# Nanobody substitutions against a Bacillaceae nucleotidyltransferase family protein

The target was a nucleotidyltransferase family protein from Bacillaceae. Its site centered on the amino-terminal helix, which carries Lys3, Phe4, Glu7 and Arg8. Around this lay Met1, the Gly82–Ser83 loop, Phe115 and the stretch from Tyr29 to Pro37.

Target sequence: MQKFVIERVANALNKEGIFWGIGGSHVLYKNGLGIQPNDIDLMIRIEDAKKAIDVMDRIAEEVPTERKAPFKTKSFKTYQMGSTSVDFMAGFALENDSGIYELILDQQSITYDHFHTPYTSLEDWFILYQLIPKKGEKADLIESYWKEYGVESPFLLERAFNQPLPERVKKRIHKCLSLKR

Starting nanobody: QVQLQESGGGLVQAGGSLRLSCAASGRTFSLVGMGWFRQAPGKEREFVAAVDFSSGTTYYADSVKGRFTISRDNAKNTVFLQMNSLKPEDTAVYYCAGEAEEEYGGSDGDDLYWGKGTQVTVSS

Folding the sequences together gives this model.
């Protein structure tokens, strides 16, 4: 059911001109990495948050959301669509020892499929999964993929240096940028 | 593994009705839902409606909500799309789609089984 739910959400959000993308495990799954996810992550540009909430409130049922460290996301909601859980995150951000790291959503970080459904990048999720507790294995899957195929969008990794990151993350980005091209 | 067969398309005047059927065969026990997409000439294929087999929840594109109804046969392997108050803008090839839980790893984002499509033409 997740594919049909994704397409329903995309139909509603795209109609209103909202800038967004599918995030999290569905980005890995789309690229042949990991198992089929249990839920759907919607990454929303903060400027579109109000409009996007109005859309989601119309098509889905909001359920209680637990806020956990290190999330500094400006709008974090959870929706239920039938049997499918949908996480809504506008202005996605994570705290780390060096400061707050923000997901930048722009034309360079989004890829559309043939249904016109937008997906966020492996490059961004490689960084984000290193900052989310207990998600480092997902970053390892992305790195292993790049060892064979190379990094597709090196500039997305390069611009991450403009934001606060732990030294261990910065070193790992440099290592991935040195992989075969 | 899953085969989908559409029927019920045709020519109808604006304001009229049509009922599409989709019969699933093969490994149908793996299906978690079925739905409909449509494609007009020169446009991308778009979502129309779907039904979740576990919860019975139905979903509709905004353009068809209130006019179209998706339902499932008690035999569980056939879904229907009742299309009322048809408009010329509804003219398209309608594709049945099925989602199965046995999908392993990602593909190019095309994890659905597809029927061959049925033409619906709404004349003014």
């Amino acid at each position: 059911m997740q594919k049909f739910v994704i397409e329903r959400v995309a139909n509603a959000l795209n109609k209103e001109g909202i800038f967004w993308g599918i995030g999290g495990s569905h980005v890995l799954y789309k690229n042949g990495l990991g198992i089929q996810p249990n839920d759907i992550d919607l990454m929303i540009r903060i400027e579109d948050a109000k409009k996007a909430i109005d859309v989601m409130d119309r098509i889905a049922e909001e359920v209680p959301t637990e806020r956990k460290a290190p999330f500094k996301t400006k709008s974090f909601k959870t929706y239920q669509m039938g049997s499918t859980s949908v996480d809504f995150m506008a202005g996605f951000a994570l705290e780390n020892d060096s400061g707050i790291y923000e997901l930048i959503l722009d034309q360079q970080s989004i890829t559309y499929d043939h249904f016109h459904t937008p997906y966020t990048s492996l490059e961004d999720w490689f960084i984000l999964y290193q900052l989310i507790p207990k998600k480092g294995e997902k970053a390892d899957l992305i790195e292993s993929y790049w060892k064979e195929y190379g990094v597709e969008s090196p500039f997305l990794l390069e611009r991450a240096f403009n934001q606060p990151l732990p030294e261990r993350v910065k070193k790992r980005i440099h290592k991935c940028l040195s992989l075969k091209r | 593994q899953v085969q989908l067969q559409e029927s019920g398309g045709g020519l109808v005047q604006a304001g009229g009705s049509l009922r599409l059927s989709c019969a699933a065969s093969g490994r149908t026990f793996s299906l978690v839902g079925m739905g409909w997409f449509r494609q007009a000439p020169g446009k991308e294929r778009e979502f129309v409606a779907a039904v979740d087999f576990s919860s019975g929840t139905t979903y509709y594109a905004d353009s068809v909500k209130g006019r179209f109804t998706i339902s499932r046969d008690n035999a569980k392997n056939t879904v229907f799309l009742q299309m009322n108050s048809l408009k010329p803008e509804d003219t398209a090839v309608y594709y049945c789609a099925g989602e199965a839980e046995e999908e392993y790893g990602g593909s190019d984002g095309d994890d659905l089984y597809w029927g061959k499509g049925t033409q619906v033409t709404v004349s003014s």

Residues are numbered sequentially along each chain, not by an antibody scheme. All structures and outcomes here were computed, and none was checked in the laboratory. Each step changed the nanobody and was compared with the running best, initially the starting design.

## CDR2 and CDR1 at the target's amino terminus

The first step, Asp52Glu in CDR2, was predicted to be beneficial and became the running best. Both side chains rested against target Met1 and hydrogen-bonded to Ser83, including its backbone. Glutamate's extra methylene may have let the carboxylate reach these partners more comfortably. The contacts alone did not explain the gain, however, and binder Gly109 even lost a backbone hydrogen bond to target Lys3.

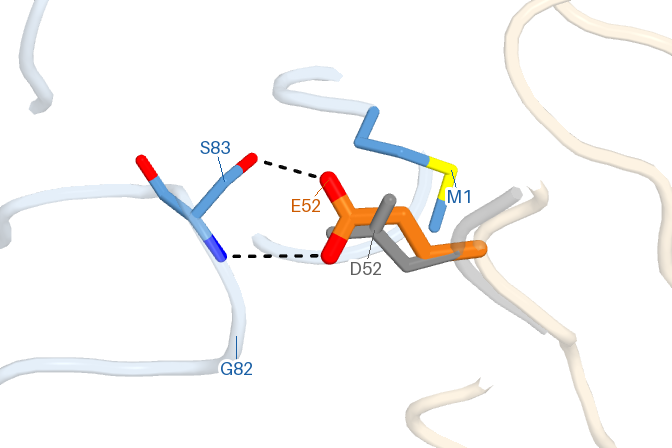
Asp52Glu with target Met1, Gly82 and Ser83; in the close-ups, old side chains are gray, new ones orange and target residues blue. In every panel, a dashed line is a polar contact in that particular model; the text goes by what most predictions agree on, which may be fewer bonds.

Met34Phe with Gly35Ala, in CDR1, was predicted to be severely damaging and was dropped. The original residues only grazed target Phe4, and the variant could not be placed reliably on the target. Added bulk may have crowded Phe4 or disturbed the nanobody's own core.

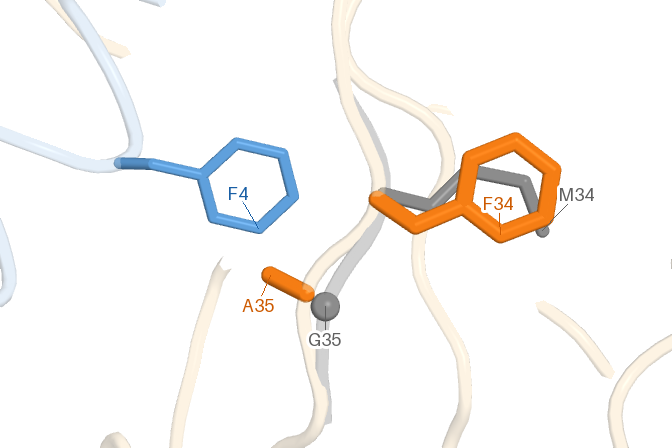
Met34Phe and Gly35Ala near target Phe4.

## CDR3 and the target's Tyr29 region

Tyr104Arg and Ser107Pro together were predicted to bind far worse, so the running best stood. Binder Tyr104 had leaned on target Ile35, while Ser107 lay at the fringe of target Gly32. No dependable binding mode emerged. The new positive charge or proline's backbone restriction could have been responsible.

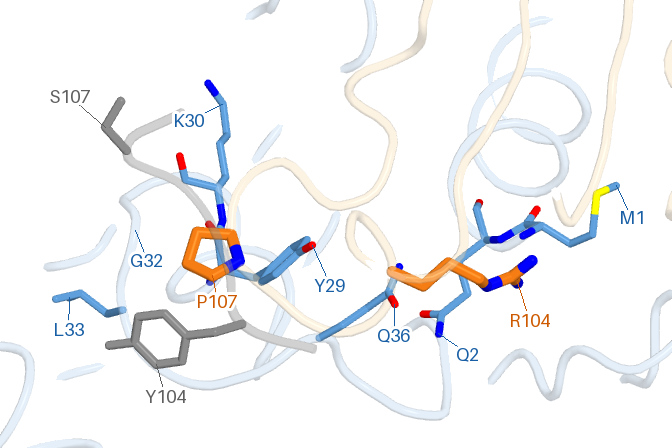
Tyr104Arg and Ser107Pro with target residues including Tyr29, Gly32 and Gln36.

Glu102Pro combined with Tyr104Ser was computed to be favorable, and both were carried forward. Glu102 had hydrogen-bonded to target Tyr29; proline instead lay against that tyrosine and made a backbone hydrogen bond to target Gln36. Ser104 gave up the Ile35 contact and only brushed target Gly34 and Gln36. Proline rings pair well with aromatic rings, and a smaller residue at 104 may have let the loop settle, but neither substitution was tested alone.

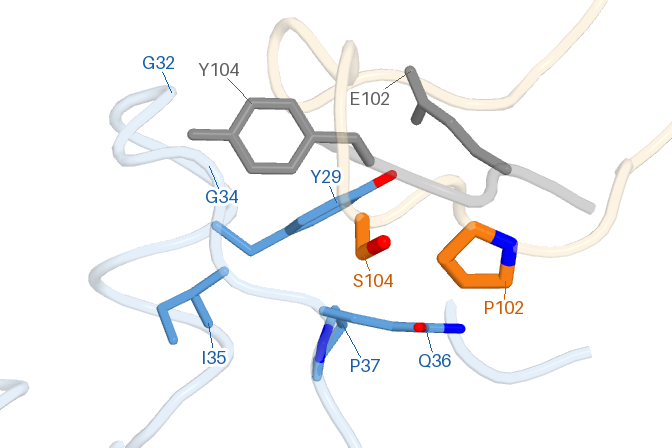
Glu102Pro and Tyr104Ser with target residues including Tyr29, Gly34, Ile35 and Gln36.

Ala97Arg plus Ser107Leu, both in CDR3, was expected to be a much weaker binder and was discarded. Ala97 had sat against target Phe4, and Ser107 had by now come to lie on target Tyr29 and hydrogen-bond to it. The variant's position was left uncertain. A long, charged arginine probably fitted poorly beside Phe4, although leucine also removed a hydroxyl.

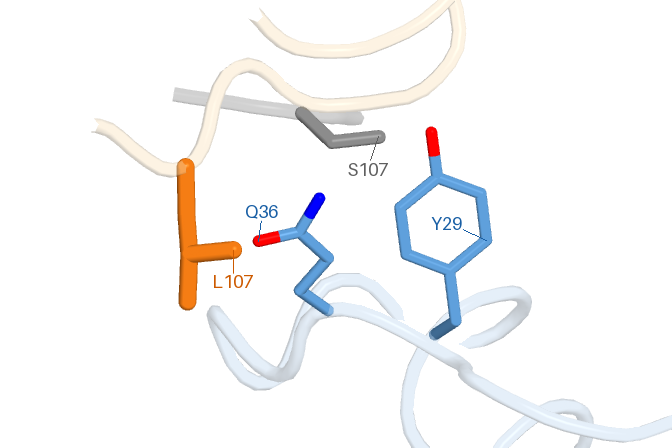
Ser107Leu near target Tyr29 and Gln36.

Pro102Glu with Asp111Val was predicted to be neutral and was not adopted. The restored glutamate kept only a faint contact with target Gln36. Valine gave up Asp111's hydrogen bond and close fit to target Tyr29, merely skimming it and Lys3. Binder Ser107 also lost its packing on Tyr29, while framework Glu44 met target His116. That so much could change at little cost suggested an adaptable edge, where Pro102 was not indispensable.

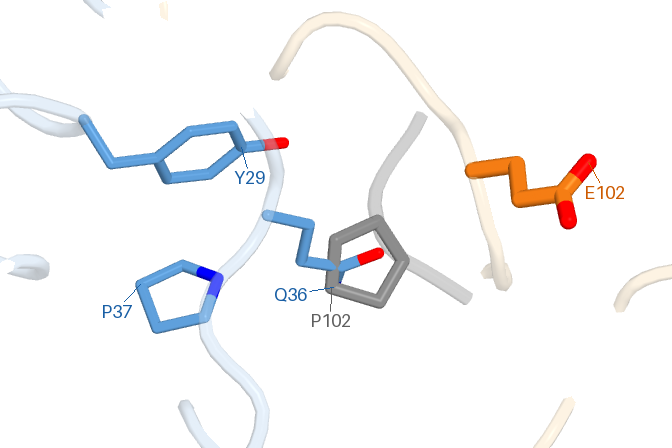
Pro102Glu with target Tyr29, Gln36 and Pro37.

## Around target Met1 and Ser83

Glu52Ser, paired with Gly109Asp in CDR3, was predicted to be strongly deleterious and was rejected. Glu52 had engaged target Met1 and Ser83, whereas Gly109 made only glancing contact with target Tyr29 and Lys30. The modelled complex was unreliable. Serine may have been too short to replace the carboxylate's hydrogen bonds, though this step could not separate the two changes.

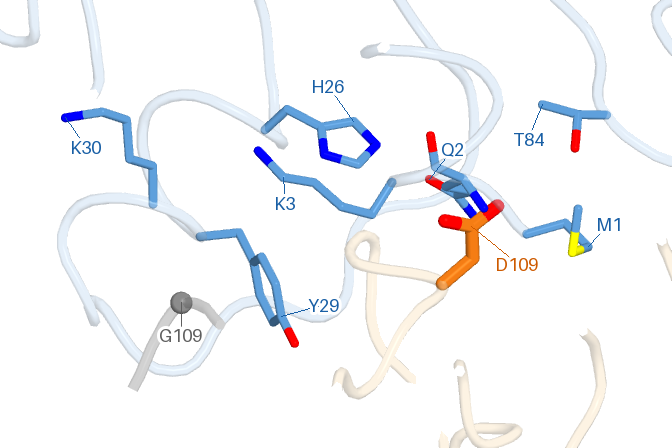
Gly109Asp with target residues including Lys3, Tyr29 and Lys30.

Gly33Pro, alone in CDR1, was computed to be highly unfavorable and was set aside. Glycine had lightly touched target Met1 and Phe4, and with proline no convincing complex formed. Proline removes a backbone hydrogen-bond donor and restricts the chain, so it plausibly distorted the loop. A residue with little direct contact could evidently still matter.

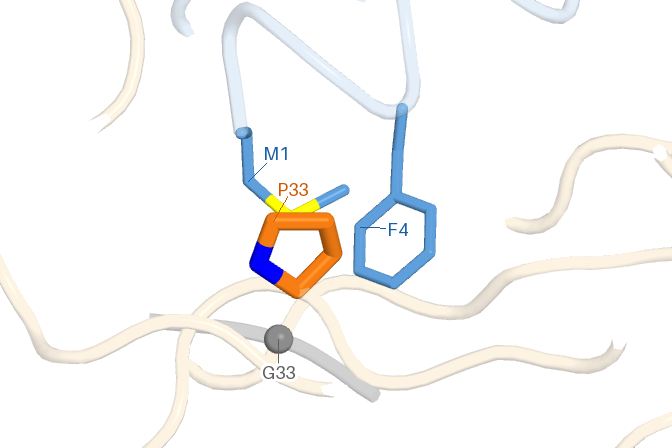
Gly33Pro beside target Met1 and Phe4.

Glu52Pro with Ser104Glu was predicted to bind much worse, leaving the running best unchanged. Proline still met target Met1 but lost both hydrogen bonds to Ser83, and Glu104 found no lasting partner. Binder Val32 also left Met1, and framework Asp62 lost its contacts with target Asn11 and Lys15. This pattern suggested that an acid at 52 helped seat the whole nanobody, though Glu104 may have contributed to the loss.

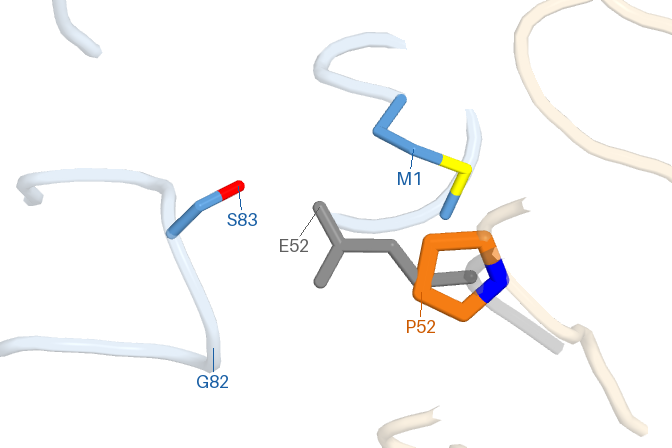
Glu52Pro with target Met1, Gly82 and Ser83.

## The CDR3 rim and the CDR1 base

Ser107Asp and Asp108Glu, in CDR3, were predicted to be tolerated, but offered no clear gain and were not kept. Ser107's contacts with target Tyr29 disappeared, as did Asp108's slight touch on target Lys30. Neither new acid engaged the target consistently, and binder Pro102 lost its hydrogen bond to Gln36. These rim contacts seemed dispensable, and the acids could presumably face water.

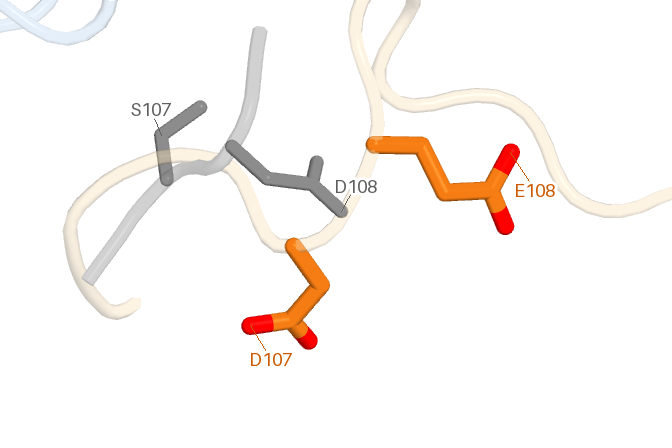
Ser107Asp and Asp108Glu, with no target residue near enough to be drawn.

Met34His with Gly35Leu was expected to be a far weaker binder and went no further. Where the original CDR1 residues had just reached target Phe4, the variant yielded no trustworthy arrangement. Both pairs tried here enlarged Gly35 and put a ring at 34, consistent with limited room, although neither position could be blamed individually.

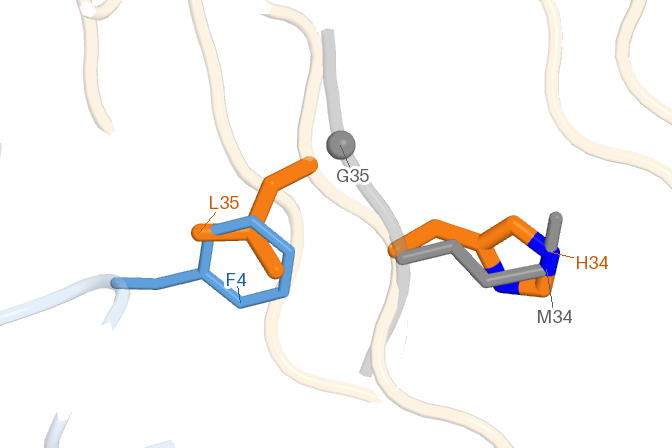
Met34His and Gly35Leu near target Phe4.

Ala100Lys with Gly109Asp, both in CDR3, was predicted to be advantageous and became the running best. Position 100 had no persistent target contact before or after, and Asp109 lost glycine's light contact with target Tyr29 and Lys30. The gains were nearby: binder Asp108 formed a salt bridge with target Lys3 and settled against Tyr29, and Ser104 hydrogen-bonded to the backbone of target Gly34. Binder Ser107 no longer packed against Tyr29.

The pair therefore seemed to act indirectly, by reshaping the loop. Since Asp109 was accommodated here, Glu52Ser became the likelier cause of the earlier loss with Gly109Asp.

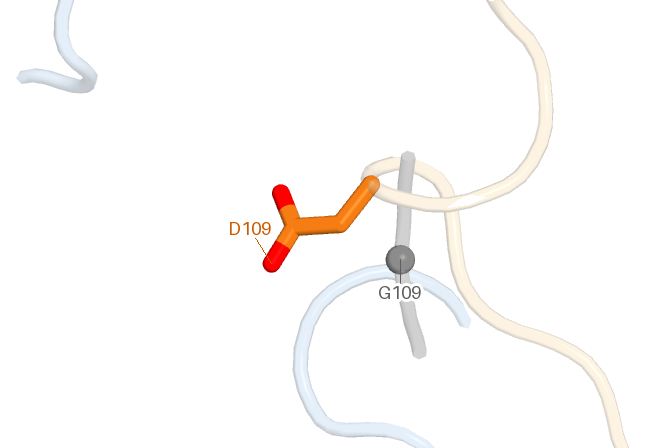
Gly109Asp, with no target residue near enough to be drawn.

## The helix tip and its flanking loops

Glu99Arg, a single substitution in CDR3, was predicted to be severely deleterious and was dropped. Glu99 had hydrogen-bonded to the backbone of target Met1, Gln2, Lys3 and Phe4, while nestling against all but Gln2. With arginine, no credible placement was found. The start of a helix exposes backbone NH groups and carries a partial positive charge, which suits a carboxylate. Arginine probably removed this cap and added repulsion near Lys3.

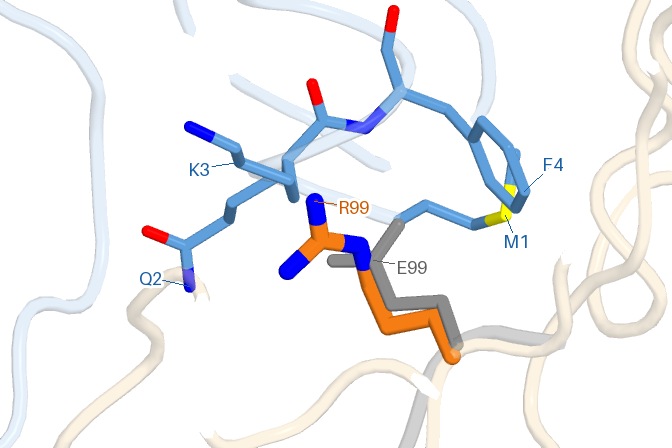
Glu99Arg with target Met1, Gln2, Lys3 and Phe4.

Tyr59Arg in CDR2, with Gly105Tyr in CDR3, was computed to be very unfavorable and was rejected. Tyr59 had fitted among target Met1, Val5, Arg8 and Met81, hydrogen-bonding to the backbone of Met81 and Gly82. Gly105 had only skirted target Gly34. The variant had no well-defined binding mode. Replacing the aromatic ring with a positive charge beside Arg8 was a likely cause, but a bulky Tyr105 could also have disrupted CDR3.

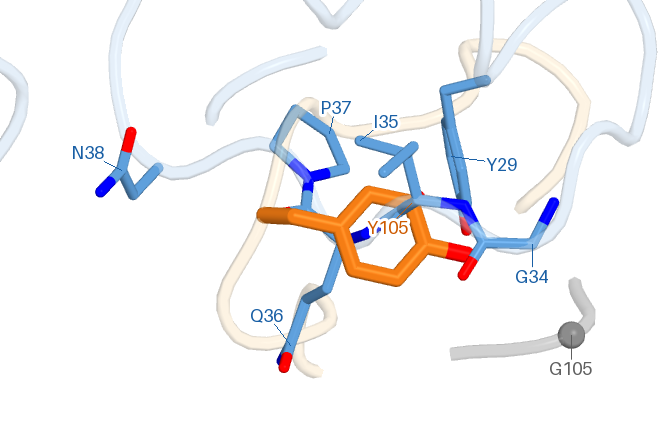
Gly105Tyr with target residues including Tyr29, Gly34, Ile35 and Gln36.

Glu52Asp with Ser107Ile was predicted to bind far worse and was not retained. Glu52 had held target Met1 and Ser83, and Ser107 had made a backbone hydrogen bond to target Tyr29. The variant could not be positioned with confidence. Aspartate had supported the same contacts in the starting design, which pointed toward the branched, hydrophobic isoleucine, though the reversion may have added to the cost.

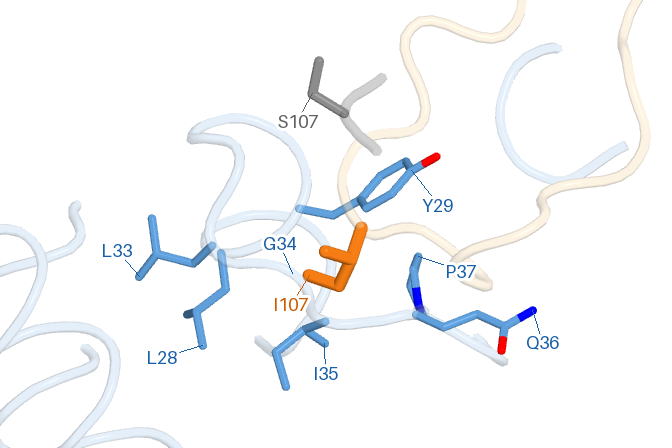
Ser107Ile with target residues including Tyr29, Leu33 and Ile35.

## What the predictions favor

The overall best design carried Asp52Glu, Ala100Lys, Glu102Pro, Tyr104Ser and Gly109Asp. It was predicted to bind far better than the start, with a confidently modelled interface.

Final nanobody: QVQLQESGGGLVQAGGSLRLSCAASGRTFSLVGMGWFRQAPGKEREFVAAVEFSSGTTYYADSVKGRFTISRDNAKNTVFLQMNSLKPEDTAVYYCAGEKEPESGGSDDDDLYWGKGTQVTVSS

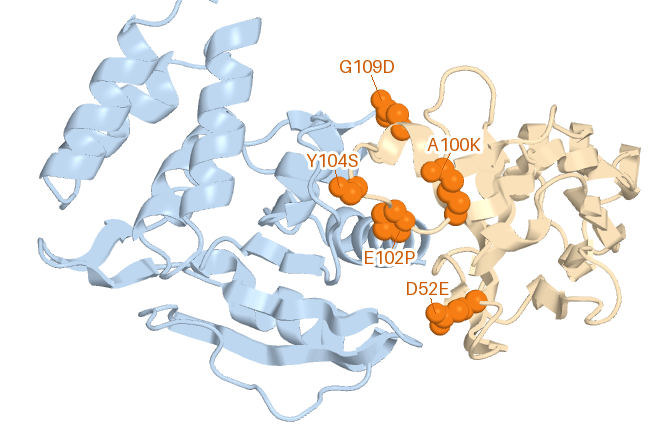
The final complex, with the target pale blue, the nanobody pale orange and side chains that differ from the start as orange spheres.

The predictions favored two acidic anchors on the binder: Glu99 capping the target's first helix, and an acid at 52, preferably glutamate, reaching target Ser83. Between the helix and the Gly82 loop, binder Tyr59 supplied both a ring and hydrogen bonds. Binder Phe37, Phe47, Ala50, Ala97, Leu112 and Trp114 together covered target Phe4 and Phe115, while Asp62 paired with target Arg8 and Arg58. Of these hydrophobic and framework contacts, only Ala97 was varied.

Near target Tyr29, the models accepted more variety. The best arrangement placed binder Pro102 against that ring, a small Ser104 beside target Gly34 and Asp108 opposite target Lys3.

The predictions argued most directly against proline at binder position 33 and arginine at 99. Paired substitutions also cautioned against losing the acid at 52, adding bulk at 34–35 or 105, placing arginine at 59 or 97, and putting proline or a large hydrophobic side chain at 107.